The surface covered by the binder lies on a DUF1579 domain-containing protein from Actinomycetota. Strands form its floor and loops its rim. Greasy side chains make a pocket, while acidic and basic residues sit close by, so a binder meets both oily and charged ground. The binder is a nanobody of 114 residues.

All structures and outcomes here were computed; nothing was measured in a laboratory. Each mutant was built on the parent sequence, meaning the best design so far, and replaced it only if its predicted binding was stronger. Numbering runs sequentially along each chain, not by an antibody scheme.

Target sequence: MTAAGTDAFDFLHGRWQVHNRKLRDVTDPGCHDWVDFDATSEVRPVQHGLGNVDLMEVPDPPDGPPFEGLSLRLYDPTSGTWRIWWSSTRAPGRLDPPVVGRFTSDRGVFDCADVLGGRPVLVRFEWRADPDTPLWQQSFSFDDGASWTPNWTMSFSRVAGSAQPDRRPVRAG

Starting nanobody sequence: DVQLQESGGGLVQAGGSLRLSCAASGSIDGAASQGWWRQAPGKEREFVARIIRYGFGDLADSVKGRFTISIDSAENTLALQMNRLKPEDTAVYYCFADLERPYWGQGTQVTVSS

Predicted starting complex, target first:
């Protein structure tokens, strides 16, 4: 069994074409209006494999000029979990609160609690660690985890020749 | 309670630019959305732009490609960059934040002369 260790995100290293499918209003549980847009992503290991940085470029977003998103993923060996932060050029100088979680086999689940328009919400990222076509999904729960509504997916296709070689010589998982 | 205050309005020639700001007296980080509406003389208030939490924004068709909305959470301000302004953009611009209830600013006048 692959434990949720420092190599859990190794499948994601390299350069990707990313197809996004997102609800126009993720905060409205009744929204059914999905938009599609494309991005590119480059994921590089940092901190000797204890983390990675993901630079996502969105050249034609549905709502304005091009922007860059940054994901920072860091492993905490004390808890055996990963934390994932987001930042973008849309909100310079800020990191969103992290989601926290781990992989079990090829499925990663990462959660945080938040408040949205006065309503408690749980935010979930899910990863499928497929080496050729990984998938990411965001879901909300407004009922304390009893049900989850998907509102954003990212489908990755690897850019040829972009996979990172083994690069963690100073840390073993 | 949250109080919203617009600034940056004024008189500008057609083709020009203005940047509106909206300052909040309290945290709006938990807002489901925040944005701008406008009201021209004799017309109903109409949607201009919004940012949706955990998502992207939304723009009225009439301003796509010309207006850009952004948030500076460190400064607790919402901004609307308005480029290539047209006389039909003349209106009072109101910021809003959709927290436990909607909060509205008092408005700032934008006048675009030909």
């Amino acid at each position: 069994m692959t434990a949720a260790g420092t190599d859990a995100f190794d499948f994601l290293h390299g350069r990707w074409q990313v197809h996004n499918r997102k609800l126009r209003d993720v905060t409205d549980p009744g929204c059914h209006d999905w938009v599609d847009f494309d991005a590119t992503s480059e994921v590089r290991p940092v901190q000797h494999g204890l983390g990675n940085v993901d630079l996502m470029e969105v050249p034609d977003p549905p709502d304005g000029p091009p922007f860059e998103g940054l994901s920072l993923r860091l492993y905490d060996p004390t808890s055996g979990t990963w934390r994932i932060w987001w930042s973008s050029t849309r909100a310079p100088g800020r990191l969103d609160p992290p989601v926290v979680g781990r992989f079990t086999s090829d499925r990663g689940v990462f959660d945080c609690a938040d408040v949205l328009g006065g309503r408690p919400v749980l935010v979930r990222f899910e990863w499928r660690a497929d080496p050729d076509t990984p998938l990411w999904q965001q879901s909300f729960s407004f009922d304390d985890g009893a049900s989850w509504t998907p509102n954003w997916t990212m489908s990755f296709s690897r850019v040829a020749g972009s996979a990172q070689p083994d690069r963690r010589p100073v840390r073993a998982g | 309670d949250v109080q919203l205050q617009e600034s940056g309005g004024g008189l500008v020639q057609a083709g020009g630019s203005l940047r509106l700001s909206c300052a909040a007296s309290g945290s709006i980080d938990g807002a489901a959305s925040q944005g701008w509406w406008r009201q021209a003389p004799g017309k109903e208030r109409e949607f201009v732009a919004r940012i949706i939490r955990y998502g992207f924004g939304d723009l009225a068709d009439s301003v796509k490609g010309r207006f850009t909305i952004s948030i500076d959470s460190a400064e607790n301000t919402l901004a609307l960059q308005m480029n290539r302004l047209k006389p039909e953009d003349t209106a009072v611009y109101y910021c809003f934040a959709d927290l436990e209830r909607p909060y509205w600013g008092q408005g700032t006048q934008v006048t675009v002369s030909s």

In the starting model, CDR2 did most of the work. The binder's F56 filled the target's pocket of F37, P62, F67 and W152, Y54 lay beside D114, V123 and F140, and R50 and R53 formed salt bridges with D25 and D114. CDR1 added smaller contacts, and CDR3 hardly took part.

## Mutant 1

The mutations were D to N at position 29 (CDR1), Y to K at 54 (CDR2) and L to S at 99 (CDR3). In the parent sequence, Y54 hydrogen-bonded to the target's D114 and lay against V123 and F140. D29 only grazed R94, and L99 only grazed G117 and G118.

Predicted binding was weaker, and the parent was kept. The model gave no reliable pose, so the new contacts are unknown. Lysine lacks the flat ring that tyrosine laid on V123 and F140, which may have contributed.

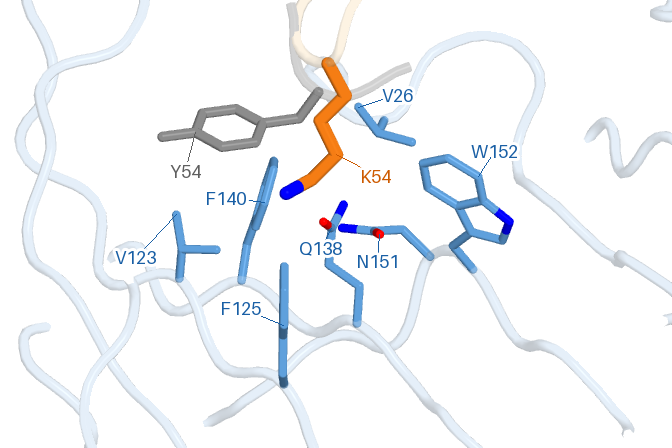
Y to K at position 54, with the old side chain in gray, the new one in orange and target residues including V123, Q138 and F140 in blue. These views use one predicted model apiece and draw its polar contacts as dashes; a bond that most other predictions lack is treated as absent in the text.

## Mutant 2

Two CDR2 residues changed: I to S at position 52 and R to S at 53. I52 had rested on the target's D25 and T27, while R53 formed a salt bridge with D114 and touched L116.

The result was a predicted loss, and the parent sequence stayed. No dependable pose came out. Serine is short and uncharged, so it probably could not replace arginine's salt bridge to D114.

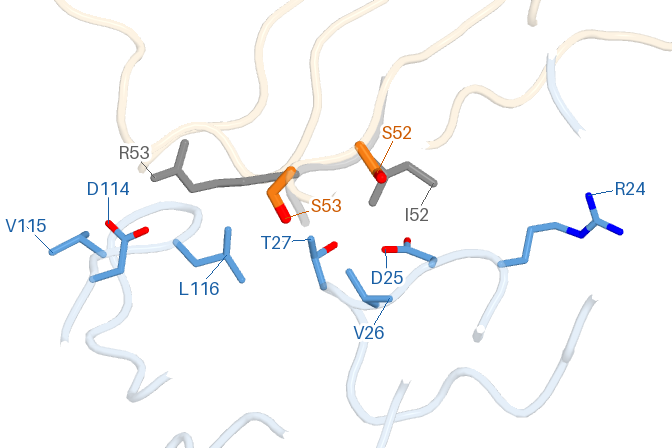
I to S at position 52 and R to S at position 53, near target residues D25, T27, D114 and L116.

## Mutant 3

This mutant combined Y to H at position 54, F to I at 56 and E to F at 100. Y54 held its place by D114, V123 and F140 of the target, F56 filled the greasy pocket, and E100, in CDR3, lightly met G117 and G118.

Predicted binding was again weaker, leaving the parent unchanged. The pose was too uncertain to read contacts from. Isoleucine is greasy but not aromatic, and may have filled the pocket less well than phenylalanine.

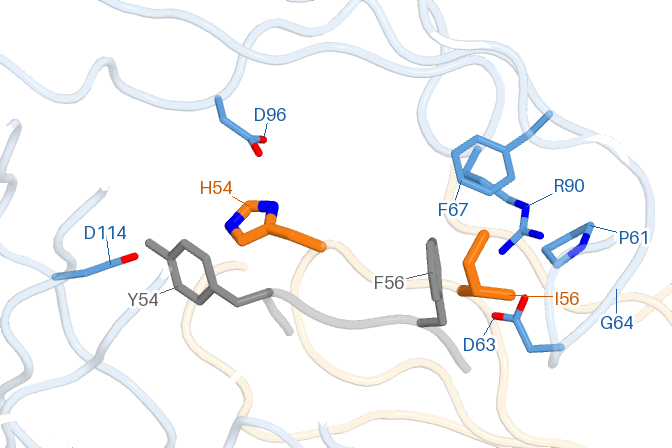
Y to H at position 54 and F to I at position 56, near target residues D63, F67, R90 and D114.

## Mutant 4

Here the mutations were Y to D at position 54 and F to L at 56, the same CDR2 pair that faced D114 and the pocket.

The mutant showed a predicted loss and was not carried forward. Its pose could not be trusted. Aspartate at 54 would have brought a negative charge towards the target's own D114, a likely source of repulsion.

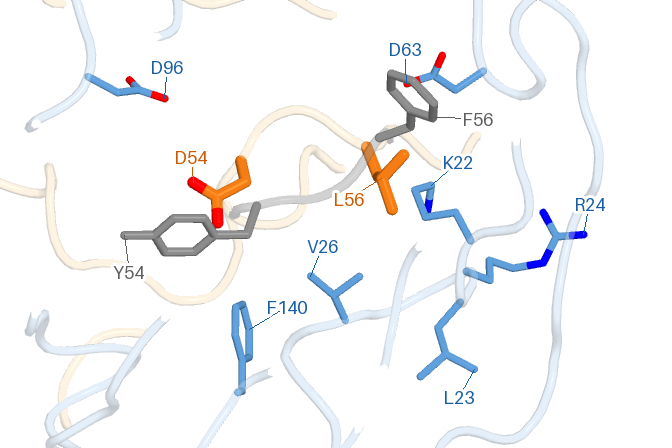
Y to D at position 54 and F to L at position 56, near target residues K22, D63, D96 and F140.

## Mutant 5

The mutations were A to S at position 32 (CDR1) and G to S at 55 (CDR2). A32 had rested on the target's T27, and G55 had made only slight contact with K22 and V26.

Predicted binding was far stronger, and this mutant became the parent sequence. S32 hydrogen-bonded to the backbone of V115, and S55 to K22. R50 gained a hydrogen bond to T27, and R53 moved from L116 onto D96 and P97. G30 lost its backbone bond to G117, and I52 lost D25. Small hydroxyl side chains probably added polar bonds at little cost in bulk, though the two mutations were not separated.

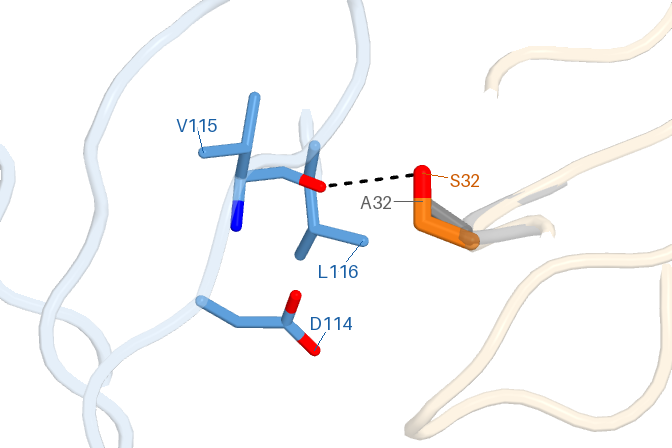
A to S at position 32, near target residues D114, V115 and L116.

## Mutant 6

The mutations were I to V at position 52, F to W at 56 and D to H at 98. In the new parent, I52 rested on the target's L116. F56 still filled the pocket, and its backbone bonded to R90. D98, in CDR3, just met G117.

Predicted binding was far weaker, so the parent stayed. No clear pose emerged. Tryptophan is larger than phenylalanine and may have fitted the pocket poorly.

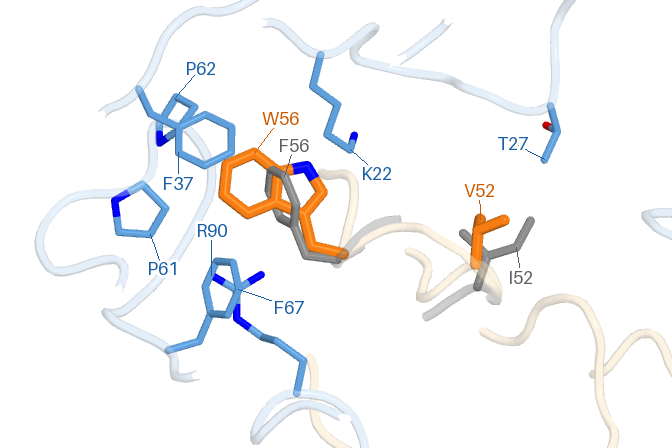
I to V at position 52 and F to W at position 56, near target residues T27, F37, P62 and F67.

## Mutant 7

S to N at position 32 was paired with L to T at 59. S32 had bonded to the backbone of the target's V115, and L59, at the end of CDR2, had rested on D63.

This gave a predicted loss, and the parent was retained. N32 touched T27 and hydrogen-bonded to the backbone of G117 instead of V115. T59 kept only a faint contact with D63, and R53 lost D96 and P97. Threonine's smaller side chain may explain the thinner contact at 59.

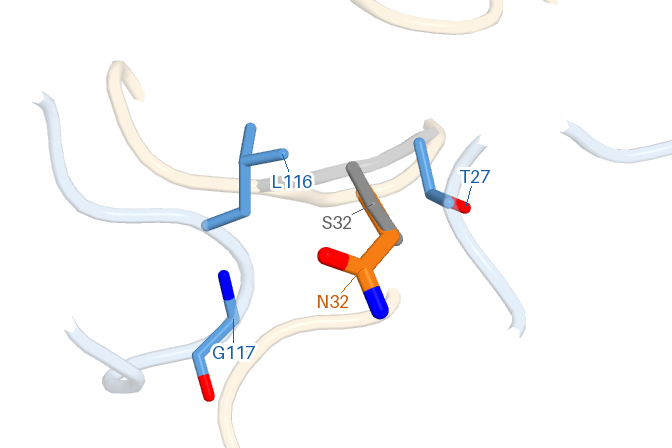
S to N at position 32, near target residues T27, L116 and G117.

## Mutant 8

The mutations were D to W at position 29, F to E at 56 and D to K at 58. D29 had formed a salt bridge with the target's R94, F56 had filled the pocket, and D58 had sat near D25, negative beside negative.

The predicted loss was large, and the parent sequence was unchanged. The pose was unreliable. A charged glutamate is poorly suited to a pocket lined by F37, P62, F67 and W152, and this probably weighed on the result.

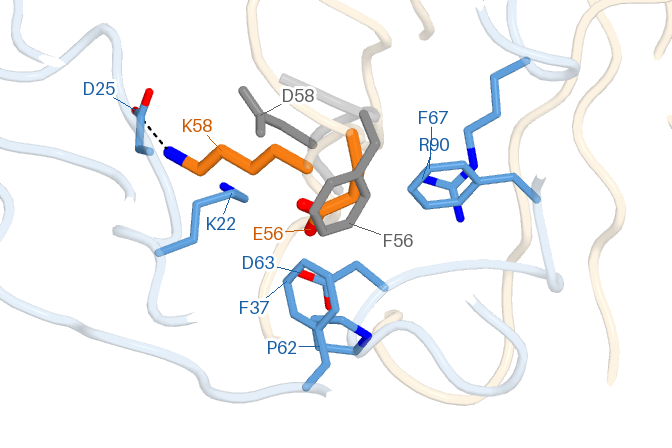
F to E at position 56 and D to K at position 58, near target residues D25, F37, F67 and R90.

## Mutant 9

This mutant carried S to K at position 32 and Y to F at 54. S32 had bonded to the backbone of the target's V115. Y54 had hydrogen-bonded to D114, lain against C112, L116, V123 and F140, and made backbone bonds to D96 and Q138.

Predicted binding was much weaker, and the parent stood. K32 lay against T27 and G117. F54 kept D114, L116 and F140 but lost the other contacts, its backbone now bonding to K22. R53 left D96 and P97 for L116 and the backbone of V115. Phenylalanine has no hydroxyl, which likely explains the missing side-chain bond to D114.

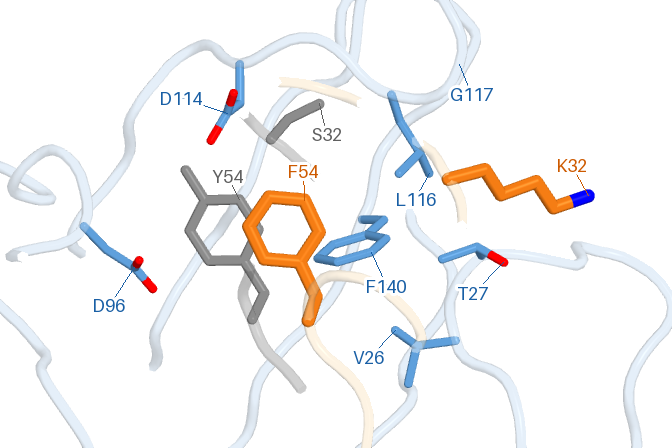
S to K at position 32 and Y to F at position 54, near target residues T27, D114, G117 and F140.

## Mutant 10

Both mutations were in CDR2: I to L at position 52 and S to G at 55. I52 had rested on the target's L116, and S55 had hydrogen-bonded to K22.

A large predicted loss followed, and the parent was kept. L52 turned to D25, while G55 scarcely met K22. G30 regained its backbone bond to G117, but R50 lost its hydrogen bond to T27, and R53 exchanged D96 and P97 for L116. Glycine has no side chain with which to hold K22, a probable part of the loss.

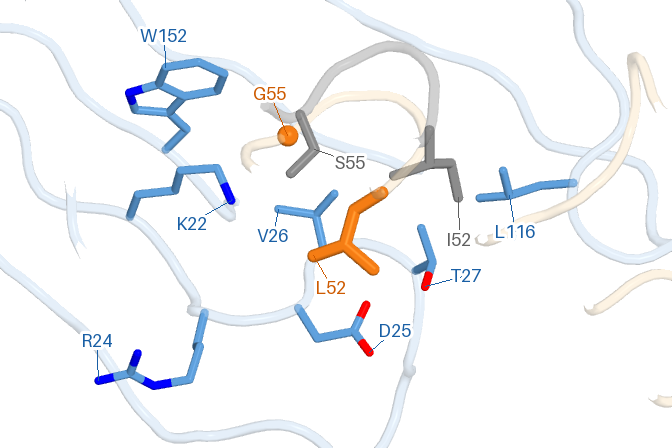
I to L at position 52 and S to G at position 55, near target residues K22, D25, T27 and L116.

## Mutant 11

The mutations were I to L at position 28, D to L at 58 and L to I at 59. The backbone of I28, in CDR1, had bonded to the target's R94. D58 had sat near the like-charged D25, and L59 had rested on D63.

Predicted binding was essentially unchanged, so the parent was not replaced. L28 kept only a light touch on R94, L58 lay against R24 and D25, and I59 still met D63. Removing a negative charge near D25 may have offset the lost backbone bond.

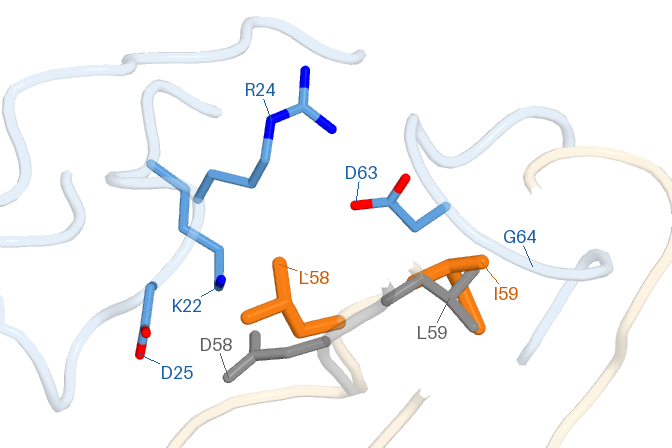
D to L at position 58 and L to I at position 59, near target residues R24, D25 and D63.

## Mutant 12

D to F at position 29, R to M at 53 and F to Y at 56 were combined. D29 had paired with the target's R94. R53 had formed a salt bridge with D114 and touched D96 and P97, and F56 had filled the pocket.

Predicted binding was far weaker, and the parent sequence remained. No pose could be relied on. Methionine carries no charge, so the salt bridge to D114 could not have survived, a likely contributor.

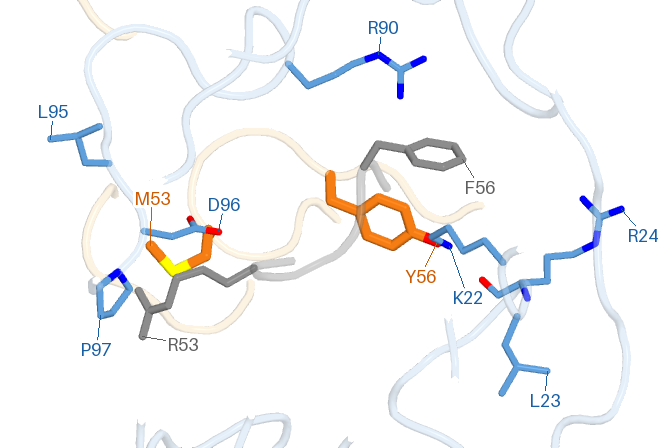
R to M at position 53 and F to Y at position 56, near target residues K22, R90, D96 and P97.

## Mutant 13

The mutations were I to L at position 28 and A to V at 31, both in CDR1, and D to E at 98 in CDR3. The backbone of I28 had bonded to the target's R94, A31 had no lasting contact, and D98 had touched G117 lightly.

This was a predicted gain, and the mutant became the parent sequence. V31 now rested on R94, and E98 lightly met G117 and G118. R53 also lay against D114, and Y54 against D96. L28 lost its backbone bond, and D29 lost its salt bridge to R94. Valine's greater size may have let it reach R94, but no single mutation can be credited.

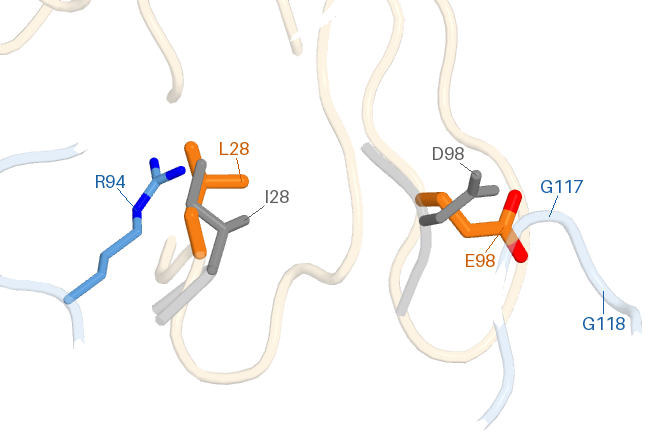
I to L at position 28 and D to E at position 98, near target residues R94, G117 and G118.

## Mutant 14

The CDR2 mutations were R to Y at position 53 and L to F at 59. R53 had held the target's D114 by a salt bridge and touched D96, P97 and L116. L59 had rested on D63.

The mutant suffered a large predicted loss, and the parent stayed. Its pose was not trustworthy. Tyrosine offers size but no positive charge to pair with D114, a plausible cause.

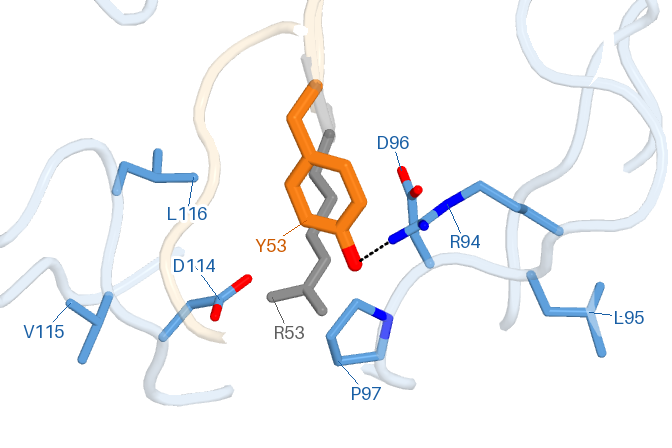
R to Y at position 53, near target residues D96, P97, D114 and L116.

## Mutant 15

Two glycines became aspartates, at position 30 in CDR1 and position 57 in CDR2. G30 had no lasting contact with the target, and G57 only brushed K22.

Predicted binding was stronger, and the mutant was carried forward as the parent sequence. D57 formed a salt bridge with R90 and touched G64, while D30 still met nothing steadily. The framework residue K64 paired with D63, though D58 now sat near that same acid. F56 lost its backbone bond to R90. The attraction of opposite charges between D57 and R90 is a likely reason, but the mutations were not tested apart.

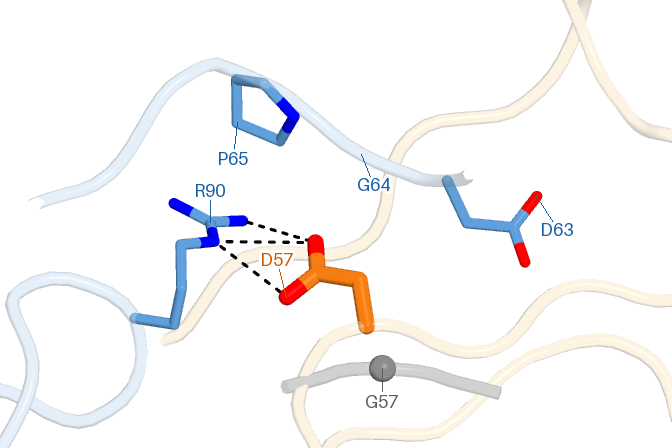
G to D at position 57, near target residues D63, G64, P65 and R90.

## Mutant 16

I to L at position 52 was joined by R to K at 101 and P to I at 102. I52 had rested on the target's L116. The two CDR3 residues had no lasting contact.

Predicted binding was far weaker, and the parent was kept. No firm pose was obtained. Leucine matches isoleucine in size and greasiness, so the contacts do not explain so large a loss.

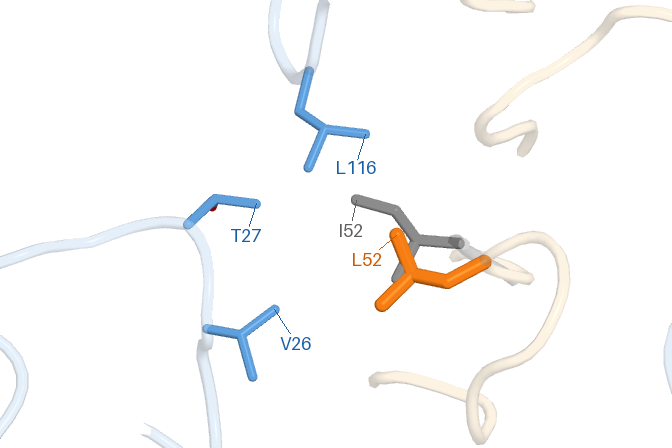
I to L at position 52, near target residues V26, T27 and L116.

## Mutant 17

The mutations were L to F at position 28, Y to H at 54 and F to W at 56. L28 had touched the target's R94 lightly, Y54 had bonded to D114 among greasy neighbours, and F56 had filled the pocket.

The predicted loss was large, and the parent was unchanged. The backbone of F28 bonded to R94. H54 kept its bond to D114 and its contact with V123 and F140, but lost C112 and L116. W56 stayed by F37, P62 and F67, reached V58 and P61, and lost W152. Histidine's smaller ring may have covered less surface than tyrosine's.

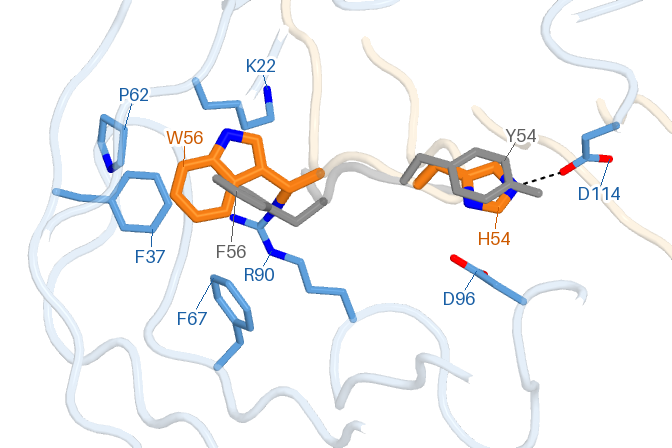
Y to H at position 54 and F to W at position 56, near target residues F37, P62, F67 and D114.

## Mutant 18

R to Y at position 53 was paired with Y to Q at 54. R53 had formed its salt bridge with the target's D114 beside D96 and P97, and Y54 had bonded to D114 and lain against V123 and F140.

Predicted binding was much weaker, and the parent sequence stayed in place. The pose was unresolved. Glutamine can hydrogen-bond but has no aromatic ring to lay on V123 and F140, a probable handicap.

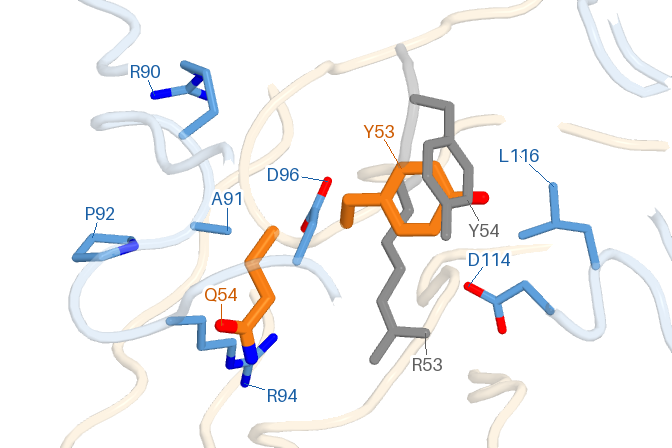
R to Y at position 53 and Y to Q at position 54, near target residues D96, D114 and L116.

## The final sequence

The best design was mutant 15, whose predicted binding was far stronger than that of the starting nanobody. It carried L28, D30, V31, S32, S55, D57 and E98.

Final nanobody sequence: DVQLQESGGGLVQAGGSLRLSCAASGSLDDVSSQGWWRQAPGKEREFVARIIRYSFDDLADSVKGRFTISIDSAENTLALQMNRLKPEDTAVYYCFAELERPYWGQGTQVTVSS

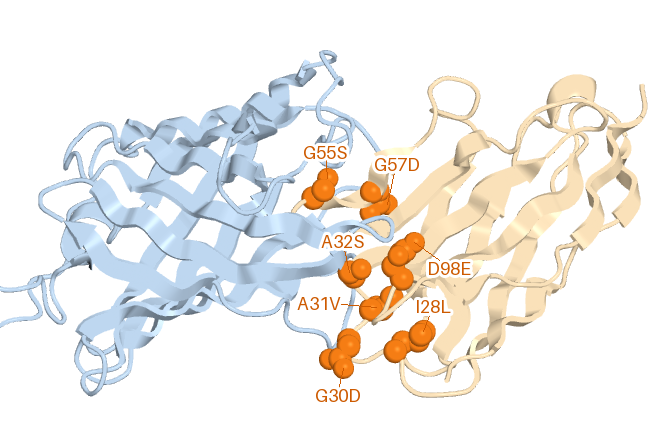
The whole final complex, with the target in pale blue, the binder in pale orange and the side chains that differ from the start as orange spheres.

## What this target wants from a binder

The predictions favored a binder led by CDR2. Position 56 called for phenylalanine in the pocket of F37, P62, F67 and W152: every mutant with isoleucine, leucine, tryptophan, tyrosine or glutamate there was predicted weaker. Position 54 favored tyrosine, which joined an aromatic ring to a hydrogen bond with D114; lysine, histidine, aspartate, phenylalanine and glutamine all appeared in weaker mutants. Position 53 favored arginine, with its positive charge for D114, over serine, methionine or tyrosine. Isoleucine was the best residue seen at 52, for reasons the contacts left open. These replacements always came with others, so their separate costs are uncertain.

Around this core, the predictions favored small polar side chains at 32 and 55, where serine met the backbone of V115 and the side chain of K22, and an acid at 57 facing R90. R50, paired with D25, was never varied. Positions 28, 58 and 59 appeared more tolerant, since one mutant changed all three with no net predicted effect, although other replacements there occurred in weaker mutants. The salt bridge from D29 to R94 seemed dispensable, as it was lost in a mutant with a predicted gain.

The patterns to avoid were a charge in the greasy pocket, an acid at 54 beside D114, and an uncharged residue at 53.